Scientist: The target is a thioredoxin family protein from Hyphomicrobiales: MPISRRIMMAGLFVWTAGLAFTPLLDWRSPNSGFVTRPDRGKLTVVYVGADDCAPCIRWRRERRPDFQRSVAFQRIEYHEIIAPKLLSALEDQYWPEPMRHMRSLIVKGGGGVPHWFLLRKGRVIVSAGGDSAWDRQVWPMIVMES

The starting design is a 68-residue minibinder: MTFEEIKADKLEFLRRSRELYERVQRLQAAGSPGAAAADEELYQYFKNNFHIMERYERAKAEHERRQQ

Structure prediction before any mutation:
Amino acid sequence: MPISRRIMMAGLFVWTAGLAFTPLLDWRSPNSGFVTRPDRGKLTVVYVGADDCAPCIRWRRERRPDFQRSVAFQRIEYHEIIAPKLLSALEDQYWPEPMRHMRSLIVKGGGGVPHWFLLRKGRVIVSAGGDSAWDRQVWPMIVMES
Amino acid sequence: MTFEEIKADKLEFLRRSRELYERVQRLQAAGSPGAAAADEELYQYFKNNFHIMERYERAKAEHERRQQ
Repeated sequence: MPISRRIMMAGLFVWTAGLAFTPLLDWRSPNSGFVTRPDRGKLTVVYVGADDCAPCIRWRRERRPDFQRSVAFQRIEYHEIIAPKLLSALEDQYWPEPMRHMRSLIVKGGGGVPHWFLLRKGRVIVSAGGDSAWDRQVWPMIVMES
Repeated sequence: MTFEEIKADKLEFLRRSRELYERVQRLQAAGSPGAAAADEELYQYFKNNFHIMERYERAKAEHERRQQ
């Protein structure tokens, strides 16, 4: 997700009269003057699946409801990329253009759905797929990062 | 247990989980044969201790209700 409002006036901070003056953002990065709460950015979780994918159906039945009711879910941004067929799951028509580059991570990791991405500040910090990935990696990371 | 004690347990659970996760990441990046064992350790730790998060979530919800 490209940052459309990334105007950061970091140069203004060098102004000497503003010794506690501060920040900046950008792609986030703080202003070095503030340390009480590091701003890590909101976590985004993207699920990738297909309607004829048995483990996808199982995850949606057995895990997604508890995830969506969790406190962690209220703290994150959640998106789904779902194709009607497993073999079509990576086709352009199902993928928002800003996310299409992430498909290479699915291919590199063995090429299948279900797959999950965790993003922060526009960067993928977790890419994991397969039947056991939710329980072993994705959900723990959501809990730790949210 | 008090709410503060339940919260402290949750913070320690998260700290240890992150420590284990970071170890897995280092070993995987290095191609170490120990990566699989580290991954299993993280998985078992998280599975066996996730009840700490559940207890925290319940206690936090109750705490917030009492502040109405």

Where is the site?

Colleague: It is mostly helical, comprising the target's Asp135, Arg136, Gln137, Trp139, Pro140, Met141, Val143 and Met144, along with Val71 and Arg75. Gly33 and Phe34 lie in a loop. All structures and binding outcomes here are computed, and none has been checked by experiment. The starting design, our first parent sequence, has no reliable pose on the target.

Scientist: Is D39T, in the binder's second helix, an improvement or a regression?

Colleague: A predicted regression. The replacement trades a carboxylate for a neutral, branched side chain. Neither version docks convincingly, so there are no contacts to explain the drop.

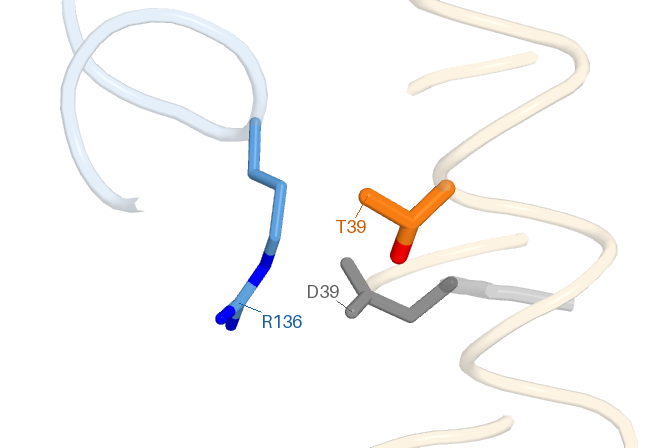
D39T near the target's Arg136, with the old side chain gray, the new one orange and target residues blue. The close-ups each come from a single predicted structure, whose polar contacts are dashed; the description keeps to bonds found in a majority of the models.

Scientist: How does Y21K, in the first helix, change binding?

Colleague: It erodes predicted binding. A broad aromatic ring gives way to a flexible, positive chain, and the placement of the binder stays uncertain.

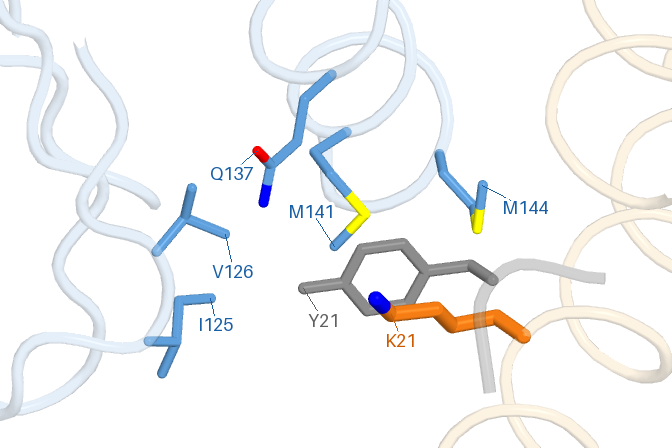
Y21K with the target's Gln137, Met141 and Met144 among the residues shown.

Scientist: Does Y21T bind less or more avidly than the parent sequence?

Colleague: Less avidly, by prediction, and again without a trustworthy pose. Both a long charged residue and a small polar one fall short of tyrosine, which suggests that its ring is useful.

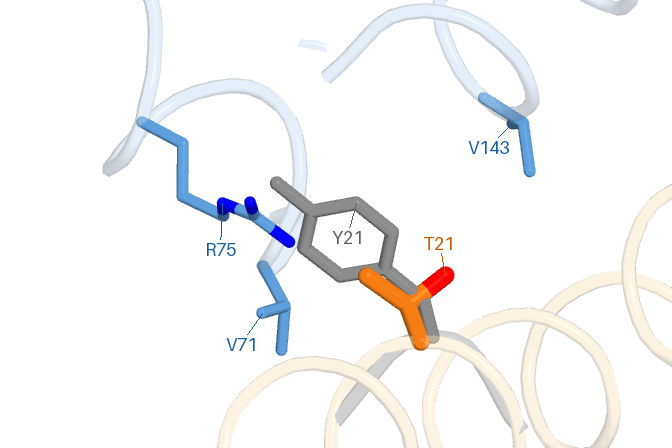
Y21T with the target's Val71, Arg75 and Val143.

Scientist: Would E22N, next door, strengthen the binder's grip?

Colleague: Yes, the modelled grip is stronger, and this design becomes the parent sequence. A credible pose now emerges, although Asn22 makes no lasting contact with the target. Any benefit from removing the negative charge is presumably indirect.

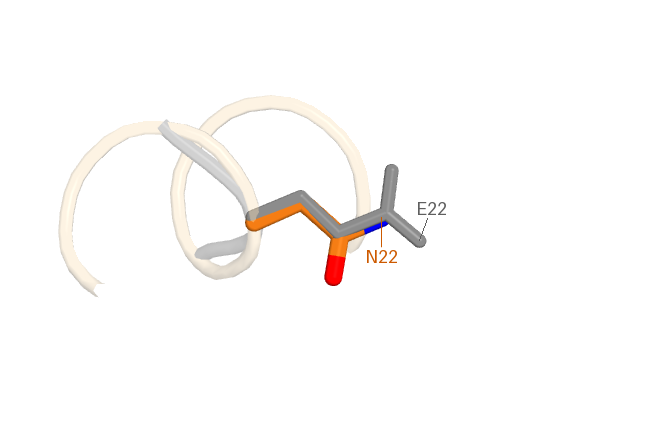
E22N, with no target residue close enough to draw.

Scientist: Does E57K, in the second helix, enhance binding?

Colleague: No, it sharply reduces predicted binding. The binder's Glu57 rests against the target's Val71 and forms a salt bridge with Arg75. With lysine, no dependable pose remains, plausibly because an attraction has become a repulsion.

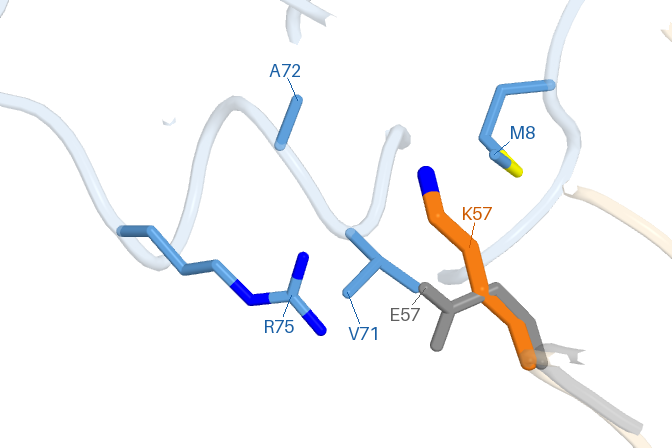
E57K with the target's Met8, Val71, Ala72 and Arg75.

Scientist: Is E54F, a helical turn earlier, a step forward or back?

Colleague: A long step back in the predictions. Glu54 only grazes the target's Arg6, yet with phenylalanine the binder no longer docks convincingly. So faint a contact hardly explains the loss, though a bulky hydrophobic ring may be ill suited to this spot.

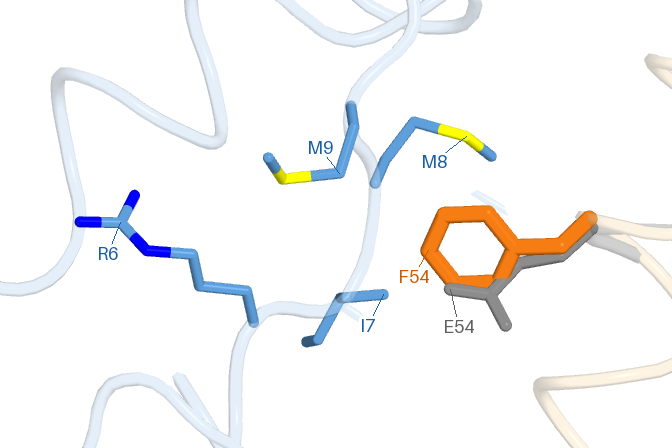
E54F with the target's Arg6, Ile7, Met8 and Met9.

Scientist: What does L11D, in the first helix, do to binding?

Colleague: It greatly boosts predicted binding, so the parent sequence now carries L11D/E22N. Neither leucine nor aspartate holds a stable contact with the target, but the pose changes. Swapping a hydrophobic side chain for a charged one may favor a different seating of the binder, though the contacts at this position don't explain the gain.

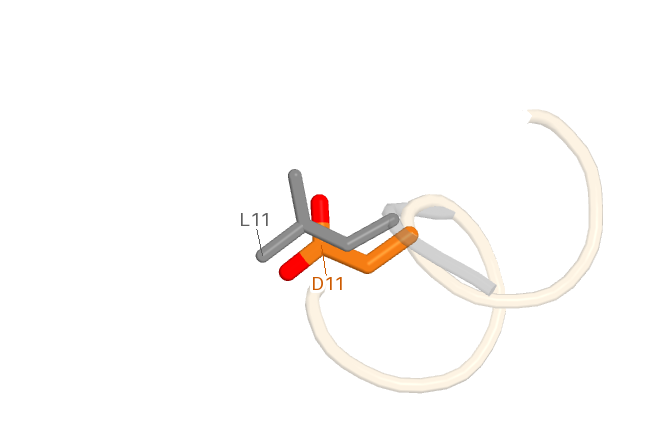
L11D, with no target residue within drawing range.

Scientist: Is the V24G design a more or less avid binder?

Colleague: It is expected to be less avid. Position 24, in the first helix, has no persistent target contact before or after. Glycine makes a backbone more flexible, so the cost may lie in the stability of the helix.

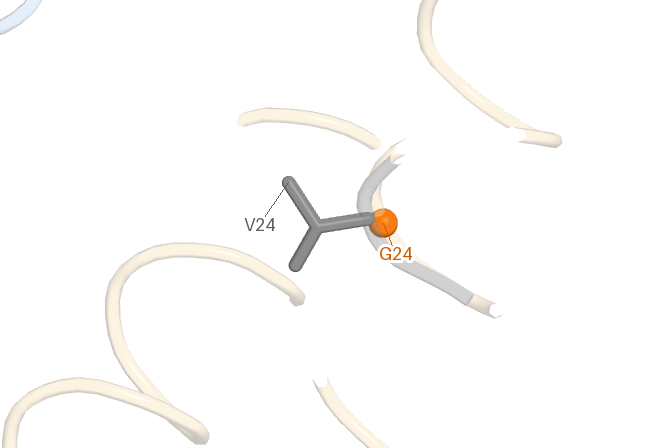
V24G, with no target residue near enough to appear.

Scientist: Would L42F, in the second helix, tighten the hold on the target?

Colleague: Yes, the computed hold tightens, and L42F joins the parent sequence. Leu42 merely brushes the target's Arg136. Phe42, in an altered pose, lies against Pro140 and Met144. The larger ring probably covers nonpolar surface that leucine leaves unused, and both proline rings and methionine side chains make good partners for aromatics.

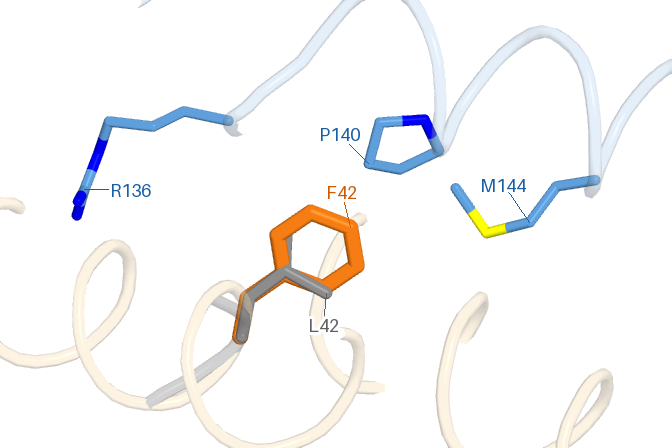
L42F with the target's Arg136, Pro140 and Met144.

Scientist: Does E40N, in the same helix, improve binding?

Colleague: No, it lowers predicted binding. Glu40 forms a salt bridge with the target's Arg136, which the shorter, neutral asparagine scarcely reaches. The binder moves and its Phe50 picks up the target's Ile3, but that apparently fails to make up for the lost charge pair.

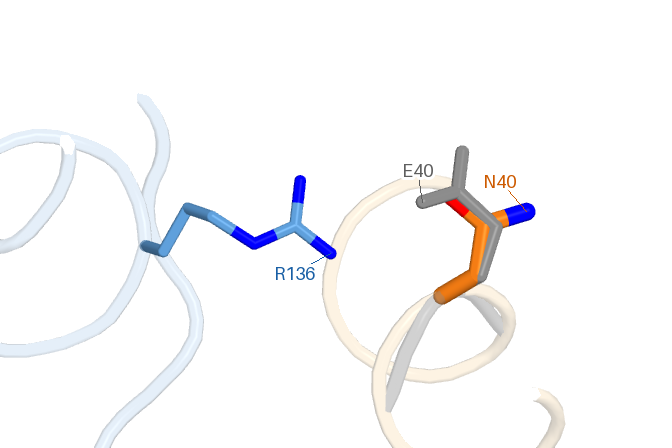
E40N with the target's Arg136.

Scientist: Is K7E, early in the first helix, better or worse than the parent sequence?

Colleague: Neither; it is predicted to perform on par, so the parent sequence stays. Lys7 lies against the target's Gly33 and hydrogen-bonds to its backbone. Glutamate gives up both interactions and the pose adjusts, which suggests that this loop contact contributes little.

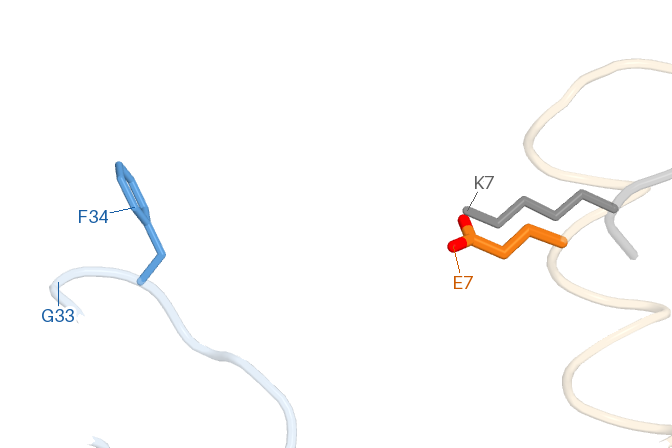
K7E with the target's Gly33 and Phe34.

Scientist: What is the effect of Y43I, in the second helix?

Colleague: It weakens modelled binding. Tyr43 spans the target's Asp135 and Arg136, while isoleucine keeps only Arg136. The binder's Leu14 also loses its packing with the target's Met144. A compact, branched side chain seems unable to cover the same area as a flat ring.

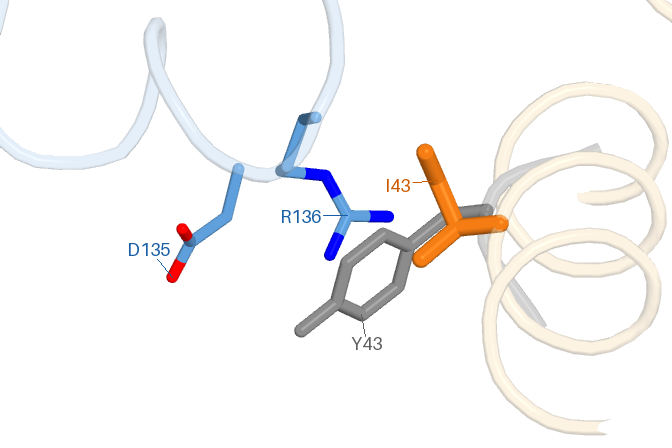
Y43I with the target's Asp135 and Arg136.

Scientist: Does K7Q bind less or more avidly?

Colleague: About equally avidly, as computed, and it is not carried forward. Glutamine can donate hydrogen bonds, but it does not maintain lysine's link to the target's Gly33. The binder settles differently at no evident cost.

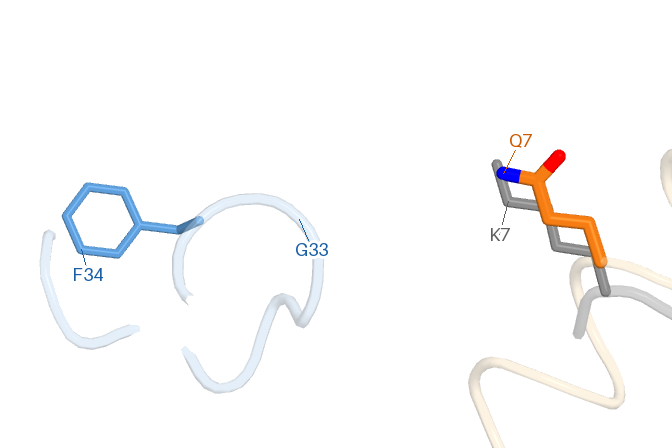
K7Q with the target's Gly33 and Phe34.

Scientist: Would F46I, in the second helix, give a firmer grip?

Colleague: No, the predicted grip is far weaker. Phe46 sits on the target's Pro140 and Val143, and with isoleucine the design has no reliable pose. Both side chains are hydrophobic, so the size and shape of the ring are probably what this patch requires.

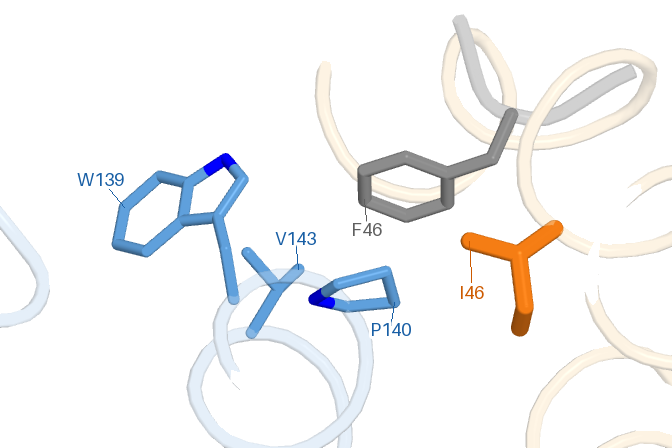
F46I with the target's Trp139, Pro140 and Val143.

Scientist: Does F50G, one turn further along, enhance binding?

Colleague: No, binding is expected to fall. Phe50 nestles against the target's Trp139 and Val143. Glycine has no side chain to offer them, so those contacts vanish and the binder repositions. Lost hydrophobic packing and a looser helix could both contribute.

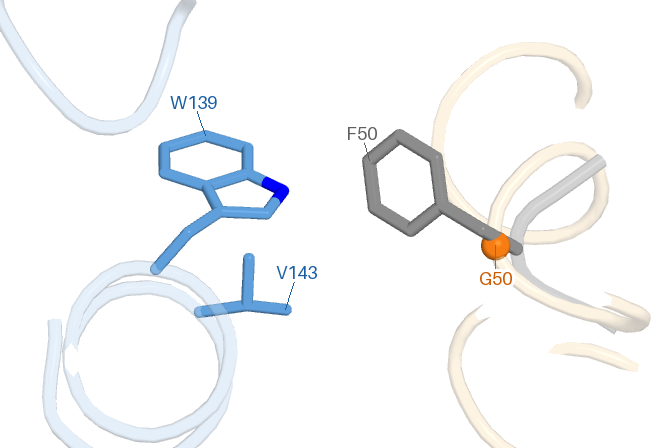
F50G with the target's Trp139 and Val143.

Scientist: Is E40R an improvement or a regression?

Colleague: A regression in the model. Glu40's salt bridge with the target's Arg136 gives way to a glancing contact between two arginines, and the pose moves. Since neutral asparagine also does worse, the common cause is probably the missing negative charge.

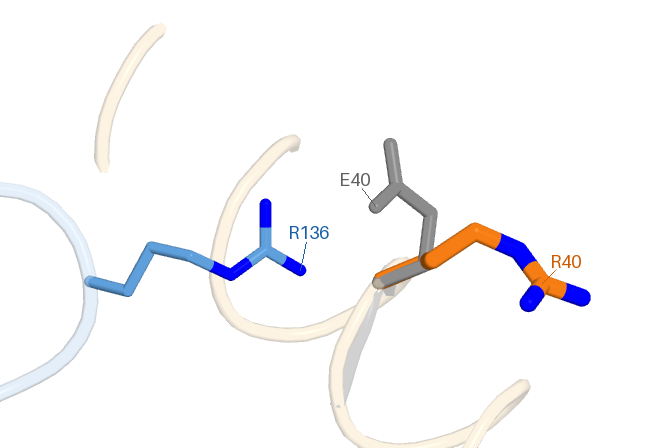
E40R with the target's Arg136.

Scientist: How does K7R affect binding?

Colleague: It leaves predicted binding much as it is, and the parent sequence is unchanged. Arginine keeps the positive charge but drops the contact with the target's Gly33. Acidic, neutral and basic replacements all perform alike here, so the position looks tolerant.

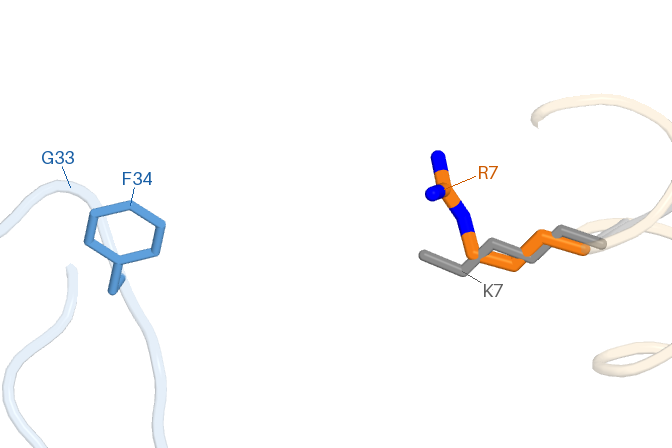
K7R with the target's Gly33 and Phe34.

Scientist: Is Y43F more or less avid than the parent sequence?

Colleague: Its predicted avidity is about the same, so Tyr43 stays. Phenylalanine keeps the packing on the target's Asp135 and Arg136 and adds Met8 in a shifted pose. Taken with the isoleucine result, this suggests that the ring matters and the hydroxyl is dispensable.

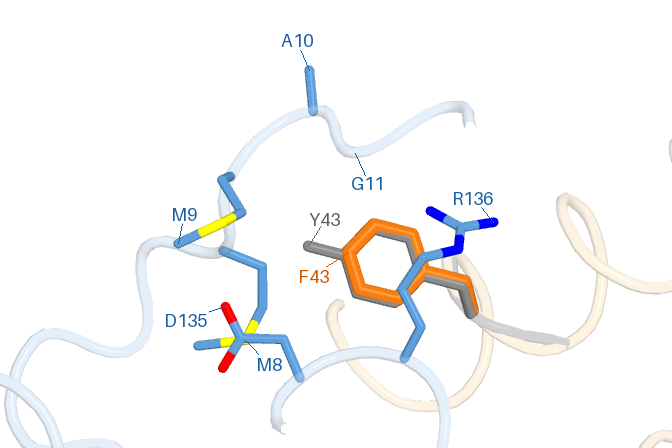
Y43F with target residues including Met8, Asp135 and Arg136.

Scientist: Which design comes out best overall?

Colleague: The one carrying L11D/E22N/L42F. It has a confidently modelled interface and is predicted to bind far better than the starting design. Its sequence is: MTFEEIKADKDEFLRRSRELYNRVQRLQAAGSPGAAAADEEFYQYFKNNFHIMERYERAKAEHERRQQ

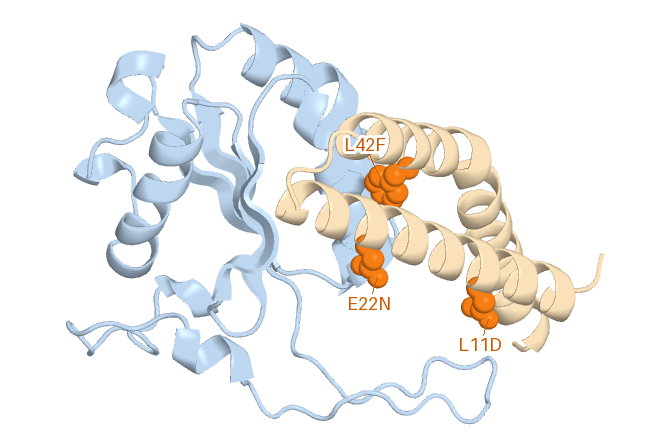
The final complex, with the target pale blue, the binder pale orange and the side chains of L11D/E22N/L42F as orange spheres.

Scientist: What does this target want from a binder?

Colleague: The predictions favor a row of aromatic rings along the binder's second helix. Phe42 covers the target's Pro140 and Met144, Phe46 covers Pro140 and Val143, and Phe50 covers Trp139 and Val143. Tyrosine or phenylalanine at position 43 lies over Asp135 and Arg136.

From the first helix, Tyr21 hydrogen-bonds to the target's Gln137 and packs against Met141 and Met144. The binder's Leu14, Ser17 and Arg18 also gather around Met144, with Arg18 bonding to its backbone, though none of these three is tested by replacement.

The target's arginines favor acidic partners. The binder's Asp39 and Glu40 both form salt bridges with Arg136. Glu57 is also worth keeping, although in the final pose it retains only its Val71 contact, and the binder's Lys60 sits near the target's Arg75, a possible repulsion. Asp11 and Asn22 help without steady target contacts, while position 7 accepts varied polar residues.

The predictions argue against exchanging the interface rings for smaller or nonaromatic side chains, removing or reversing the negative charges at 39, 40 and 57, and putting phenylalanine at 54 or glycine at 24.